# Minibinder replacements against an SseB N-terminal domain protein

The target is a bacterial SseB protein N-terminal domain-containing protein.

Target sequence: MGFFSKIFKGPEVDRKKSDANAKKMRALFDQAVENGAGYRLIFGYTEDVSRFNYGFVHGSKTQIGNLLVGWKEEPQTIVVVPTVPDLSACGEPVYYRRAEILKAYRNKYPTDAFVIYPDKKGYIAINASDWIDEESLYVYVSQEEELAAFTDFFMNRFATK

Starting binder sequence: DEAIEEFLDLIDDEELREEFLRRLAEDDDDFDSILEAAFDVMRDFSDDEFERARRFFIEKFDGNVLDEEEGGTVTRYHFHFSRN

All structures and binding outcomes here are computed predictions, and none has been measured.

## T73->F and V74->Y

In a binder loop, T73 touches target I64, while V74 hydrogen-bonds to the I64 backbone and rests against target P85 and L137. Predicted binding is about unchanged, so the starting design remains the current lead. F73 meets target G65, and Y74 keeps the backbone bond while trading target L137 for V84.

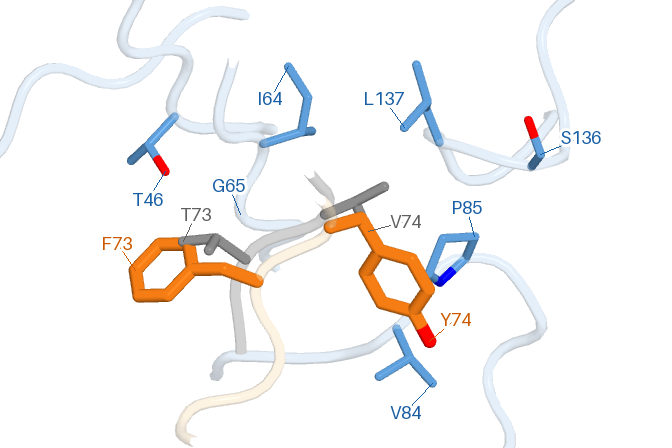
T73->F and V74->Y near target I64, G65, V84 and P85, with old side chains gray, new ones orange and target residues blue. Throughout, dashed lines are the polar contacts of just the one model drawn; the description keeps to bonds found in a majority of the models.

## R76->D and F81->Y

On the binder's strand, R76 forms a salt bridge with target E134, touches L137 and pairs with the T62 backbone. Binder F81 contacts target V57. The mutant shows a large predicted loss and cannot be placed reliably. Aspartate may repel E134, though the tyrosine could also contribute.

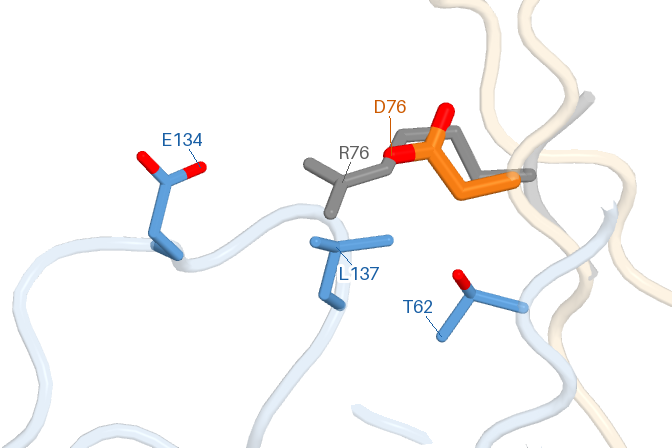
R76->D beside target T62, E134 and L137.

## E70->R and H78->N

Binder loop residue E70 has no lasting target contact, and strand residue H78 pairs with the backbone of target S60. The prediction hardly moves, and neither replacement is kept. R70 stays free and N78 preserves the pairing, which probably needs no particular side chain.

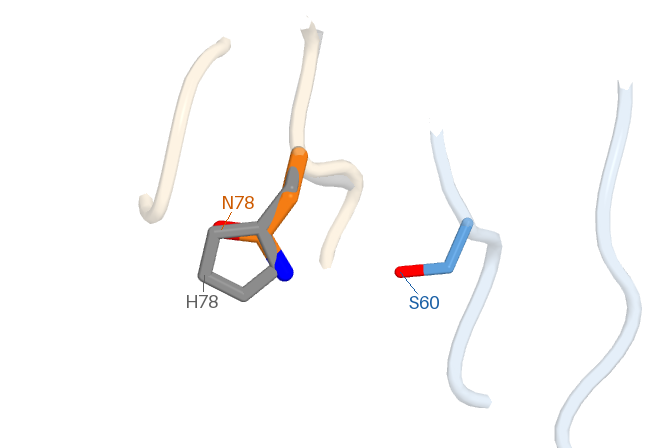
H78->N beside target S60.

## E70->W and F81->M

This mutant replaces the binder's free E70 and its F81, which lies against target V57. A predicted loss follows. W70 reaches target P82, A89, C90 and G91, M81 still meets V57, and binder R83 picks up target F56. The added contacts may not compensate for removing the aromatic ring at 81.

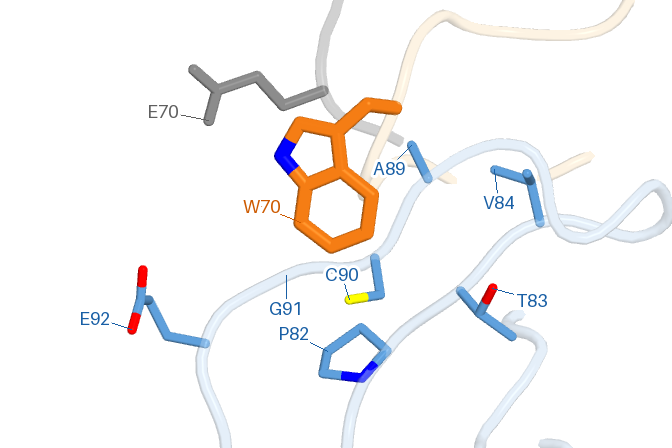
E70->W near target P82, A89, C90 and G91, with the old binder laid onto the new pose.

## E36->R and R83->E

E36, in the binder's third helix, leans on target Y54, while loop residue R83 has no stable partner. These opposite charge reversals bring a predicted gain, and the mutant becomes the current lead. R36 only grazes Y54 and E83 is free, but binder F39 and F81 both gain contact with target F56. Better aromatic packing may be responsible, though neither replacement can be credited alone.

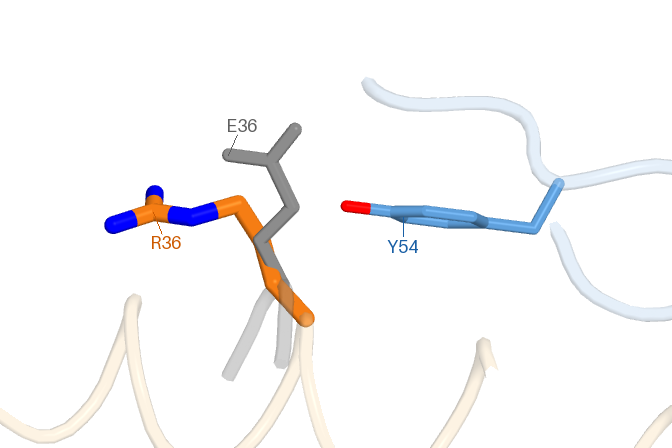
E36->R beside target Y54.

## V65->P and V74->P

Both valines sit in binder loops: V65 touches target S136 and L137, and V74 contacts target I64, P85 and L137. The result is a predicted gain, and both prolines join the current lead. They keep the same contacts, including the backbone bond to I64. Proline restricts backbone motion, so one or both may hold the loop in a shape suited to binding.

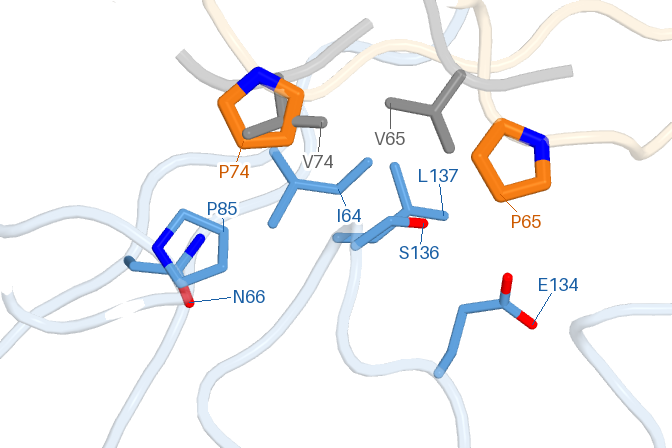
V65->P and V74->P near target I64, P85, S136 and L137.

## S82->T and E83->R

In the binder's tail, S82 hydrogen-bonds to the backbones of target G55 and F56, while E83 holds no contact. There is no clear predicted gain or loss, and the current lead stands. T82 bonds to both partners, and R83 brushes F56. Binder R76 gains a salt bridge to target E47 as binder F81 leaves F56, changes that may offset each other.

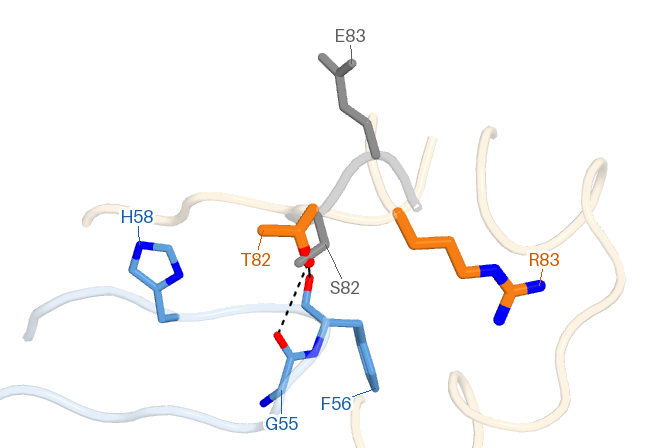
S82->T and E83->R near target G55, F56 and H58.

## F39->Y and S82->I

Binder F39 projects from the third helix onto target Y54, F56 and V57, and S82 bonds to target G55 and F56. The predicted loss is large. Y39 retains its neighbors, while I82 loses the G55 bond and touches target H58. A hydroxyl may be costly in this hydrophobic patch, although the bulkier residue at 82 could share the blame.

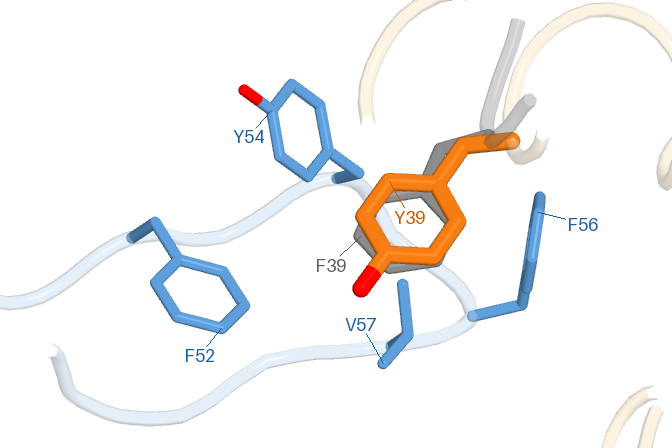
F39->Y among target F52, Y54, F56 and V57.

## D1->N and D40->G

Neither the binder's terminal D1 nor its third-helix D40 contacts the target consistently. Replacing them yields a predicted gain, and both changes enter the current lead. N1 and G40 also lack steady partners, and binder S82 loses its bond to target G55. The contacts do not explain this gain.

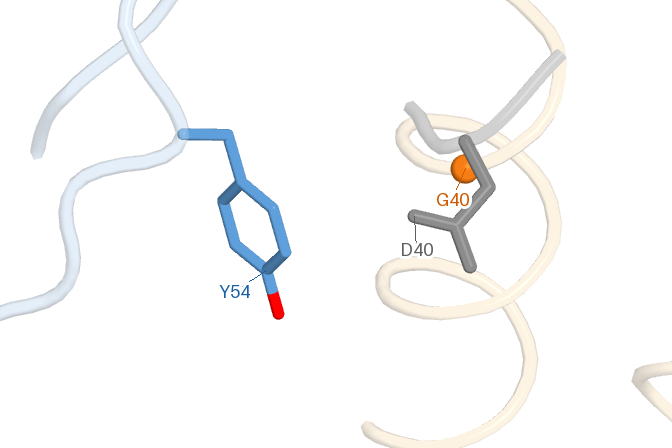
D40->G near target Y54.

## D32->K and R43->M

In the binder's third helix, D32 forms a salt bridge with target K61, and R43 lies against target F56. This mutant registers a predicted loss. M43 keeps the F56 contact and binder Y77 gains target F52, but K32 no longer engages the target. Turning an attractive charge pair into two lysines is the likeliest cause.

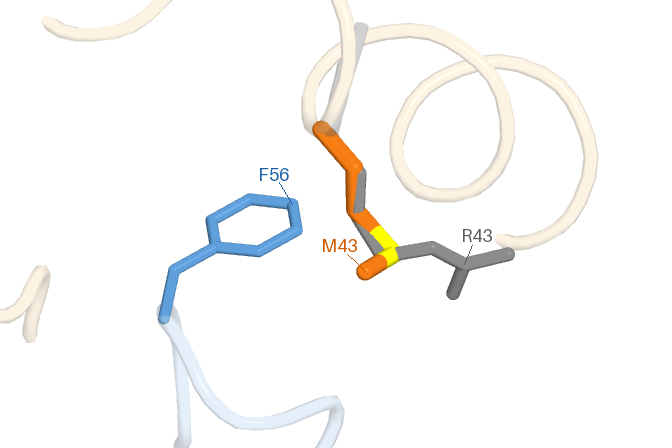
R43->M beside target F56.

## R76->D and H80->F

Binder R76 bridges to target E134 and touches L137, while H80, farther along the strand, pairs with target H58. A large predicted loss results. Both backbone bonds survive, but D76 loses E134 and L137, and binder F39, P65 and F79 each shed a contact. Both mutants carrying R76->D fare badly, suggesting that an acid is poorly tolerated near E134.

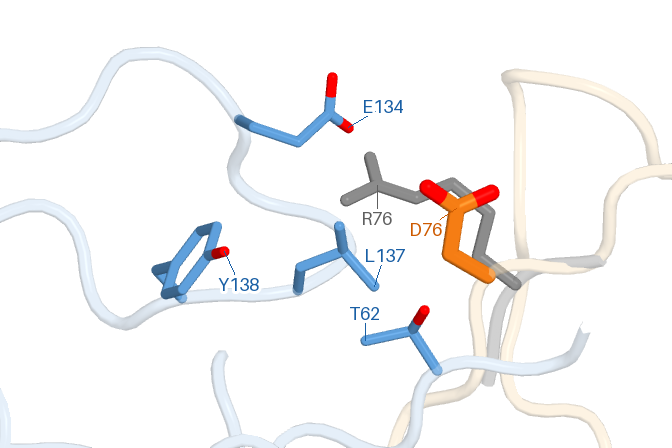
R76->D near target T62, E134, L137 and Y138.

## H78->T and S82->L

Binder H78 and S82 make backbone bonds with target S60 and F56, respectively. Predicted binding stays roughly level, leaving the current lead in place. T78 adds hydrogen bonds to S60, and L82 keeps the F56 contacts. The new polar bonds may do little more than replace bonds to water.

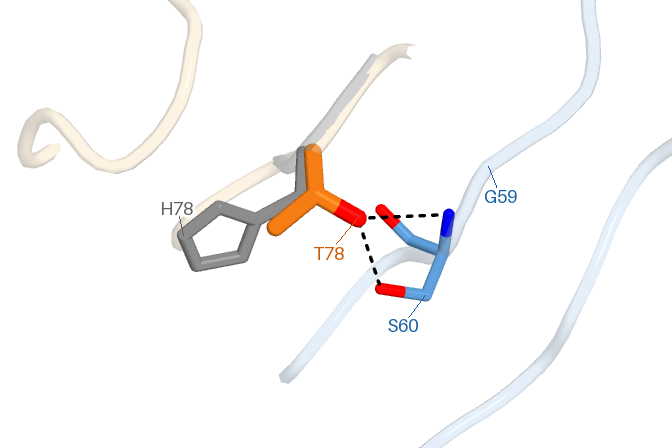
H78->T beside target G59 and S60.

## F39->Y and T75->N

Binder F39 nestles against target Y54, F56 and V57, and strand residue T75 touches target K61. The pair produces a large predicted loss, with no dependable bound arrangement. F39->Y again falls under suspicion, although asparagine also favors strands less than threonine does.

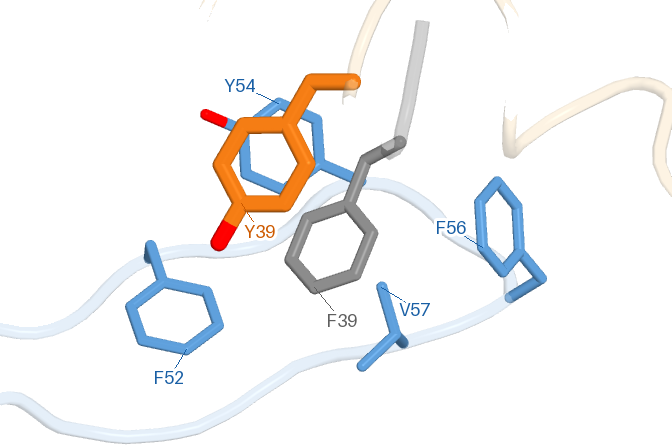
F39->Y near target F52, Y54, F56 and V57, with the mutant laid onto the earlier design's pose.

## R36->E and P74->V

These replacements restore two starting residues. Binder R36 skims target Y54, and P74 contacts target I64, P85 and L137. Reverting them gives a predicted loss. E36 also skims Y54, while V74 keeps I64 and P85 but loses L137. At least one of R36 and P74 apparently helps, perhaps the proline by seating the loop against L137.

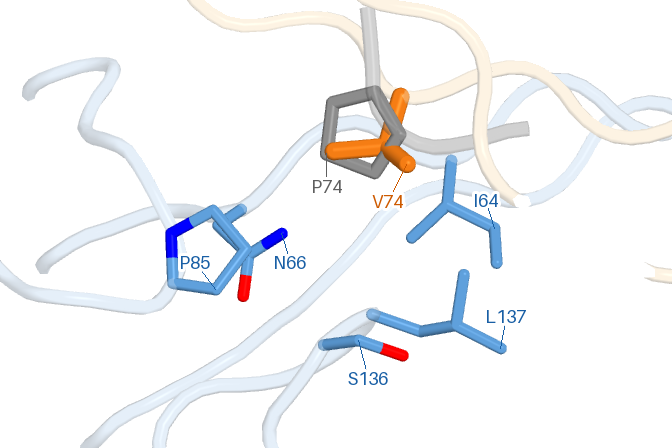
P74->V near target I64, P85 and L137.

## F39->H and F81->L

Binder F39 and F81 both cover target F56 and V57, with F39 also reaching Y54. The mutant suffers a large predicted loss. H39 bonds to the Y54 backbone but leaves V57, L81 loses steady contact, and binder R43 comes off F56. New contacts from binder L35, R36 and F57 seem unable to make up for the two phenyl rings.

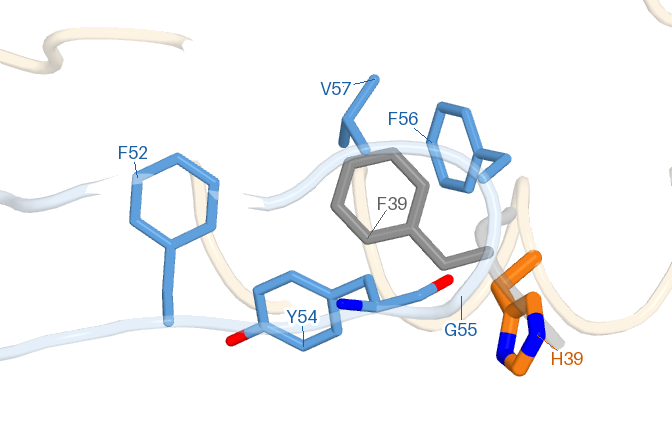
F39->H among target F52, Y54, G55, F56 and V57.

## T73->N and F79->H

Binder T73 touches target Q63, and strand residue F79 sits against target F52 and V57. The outcome is a large predicted loss. No trustworthy complex emerges, so the new contacts are unknown. Polar histidine probably suits those hydrophobic neighbors poorly, but its effect is not separated from that of N73.

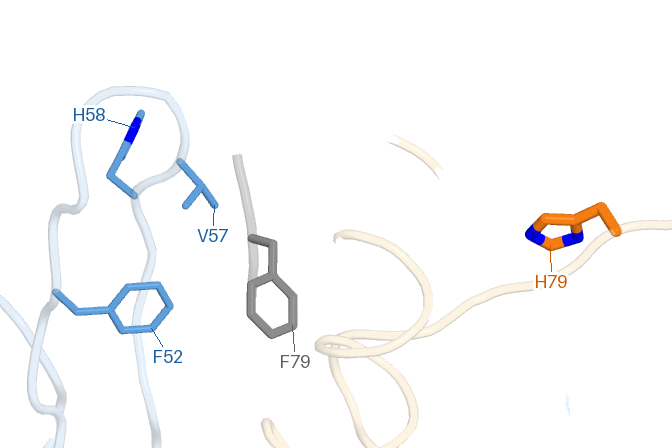
F79->H near target F52, V57 and H58, with the mutant laid onto the earlier design's pose.

## H78->N and S82->T

Binder H78 pairs with target S60, and S82 with target F56. Neither a predicted gain nor a loss stands out, and the current lead is retained. Both backbone bonds persist, consistent with tolerant positions. Binder R76 loses its bridge to target E134, while binder P65 gains E134 and Y77 gains target F52, so the bridge itself may be dispensable.

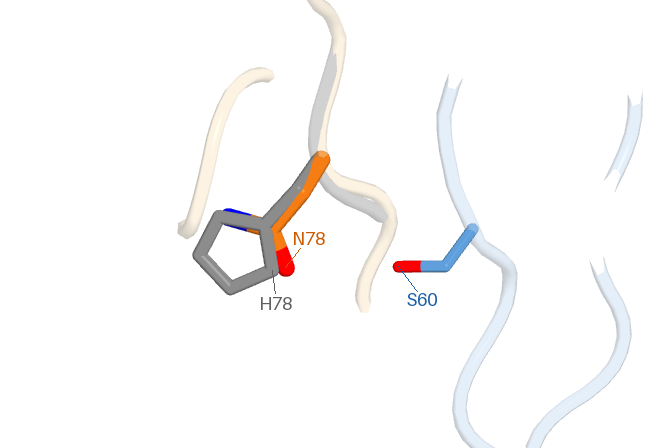
H78->N next to target S60.

## F39->L and P74->D

Binder F39 contacts target Y54, F56 and V57, while P74 rests on target P85 and L137. Together the replacements cause a large predicted loss. L39 keeps its partners and adds target F52, but D74 leaves P85. Binder P65 also loses target S136 and L137, and R76 loses its salt bridge. A charge on this nonpolar surface may dislodge the loop, and leucine may be an imperfect substitute for the ring.

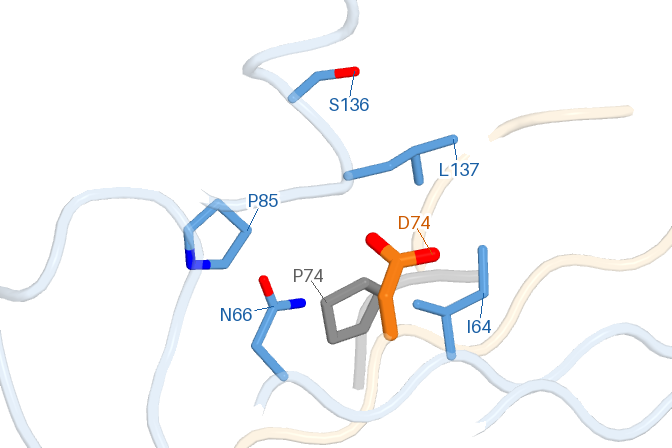
P74->D near target I64, P85, S136 and L137.

## The final design and what the target favors

The best design carries D1->N, E36->R, D40->G, V65->P, V74->P and R83->E. It shows a large predicted gain over the start, with a confidently modelled interface.

Final binder sequence: NEAIEEFLDLIDDEELREEFLRRLAEDDDDFDSILRAAFGVMRDFSDDEFERARRFFIEKFDGNPLDEEEGGTPTRYHFHFSEN

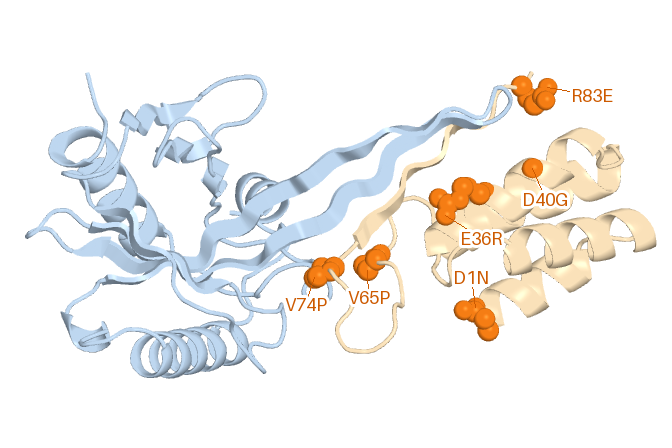
The final complex, with the target pale blue, the binder pale orange and side chains that differ from the start as orange spheres.

The predictions favor a binder that pairs along the target's strand, with backbone bonds from binder 74, 76, 78, 80 and 82 to target I64, T62, S60, H58 and F56. Binder 78 and 82 accept several side chains, and extra hydrogen bonds there bring no evident benefit.

They also favor phenylalanine at binder 39, 79 and 81, covering target F52, Y54, F56 and V57. Every mutant altering one of these rings shows a predicted loss, though each carries a second replacement. Elsewhere they prefer the proline pair at binder 65 and 74 against target P85, S136 and L137, an acid at binder 32 facing target K61, and arginine at binder 76 beside target E134 and L137.

The predictions argue against polar groups in the aromatic patch, an acid at binder 74, and like charges opposite target K61 or E134.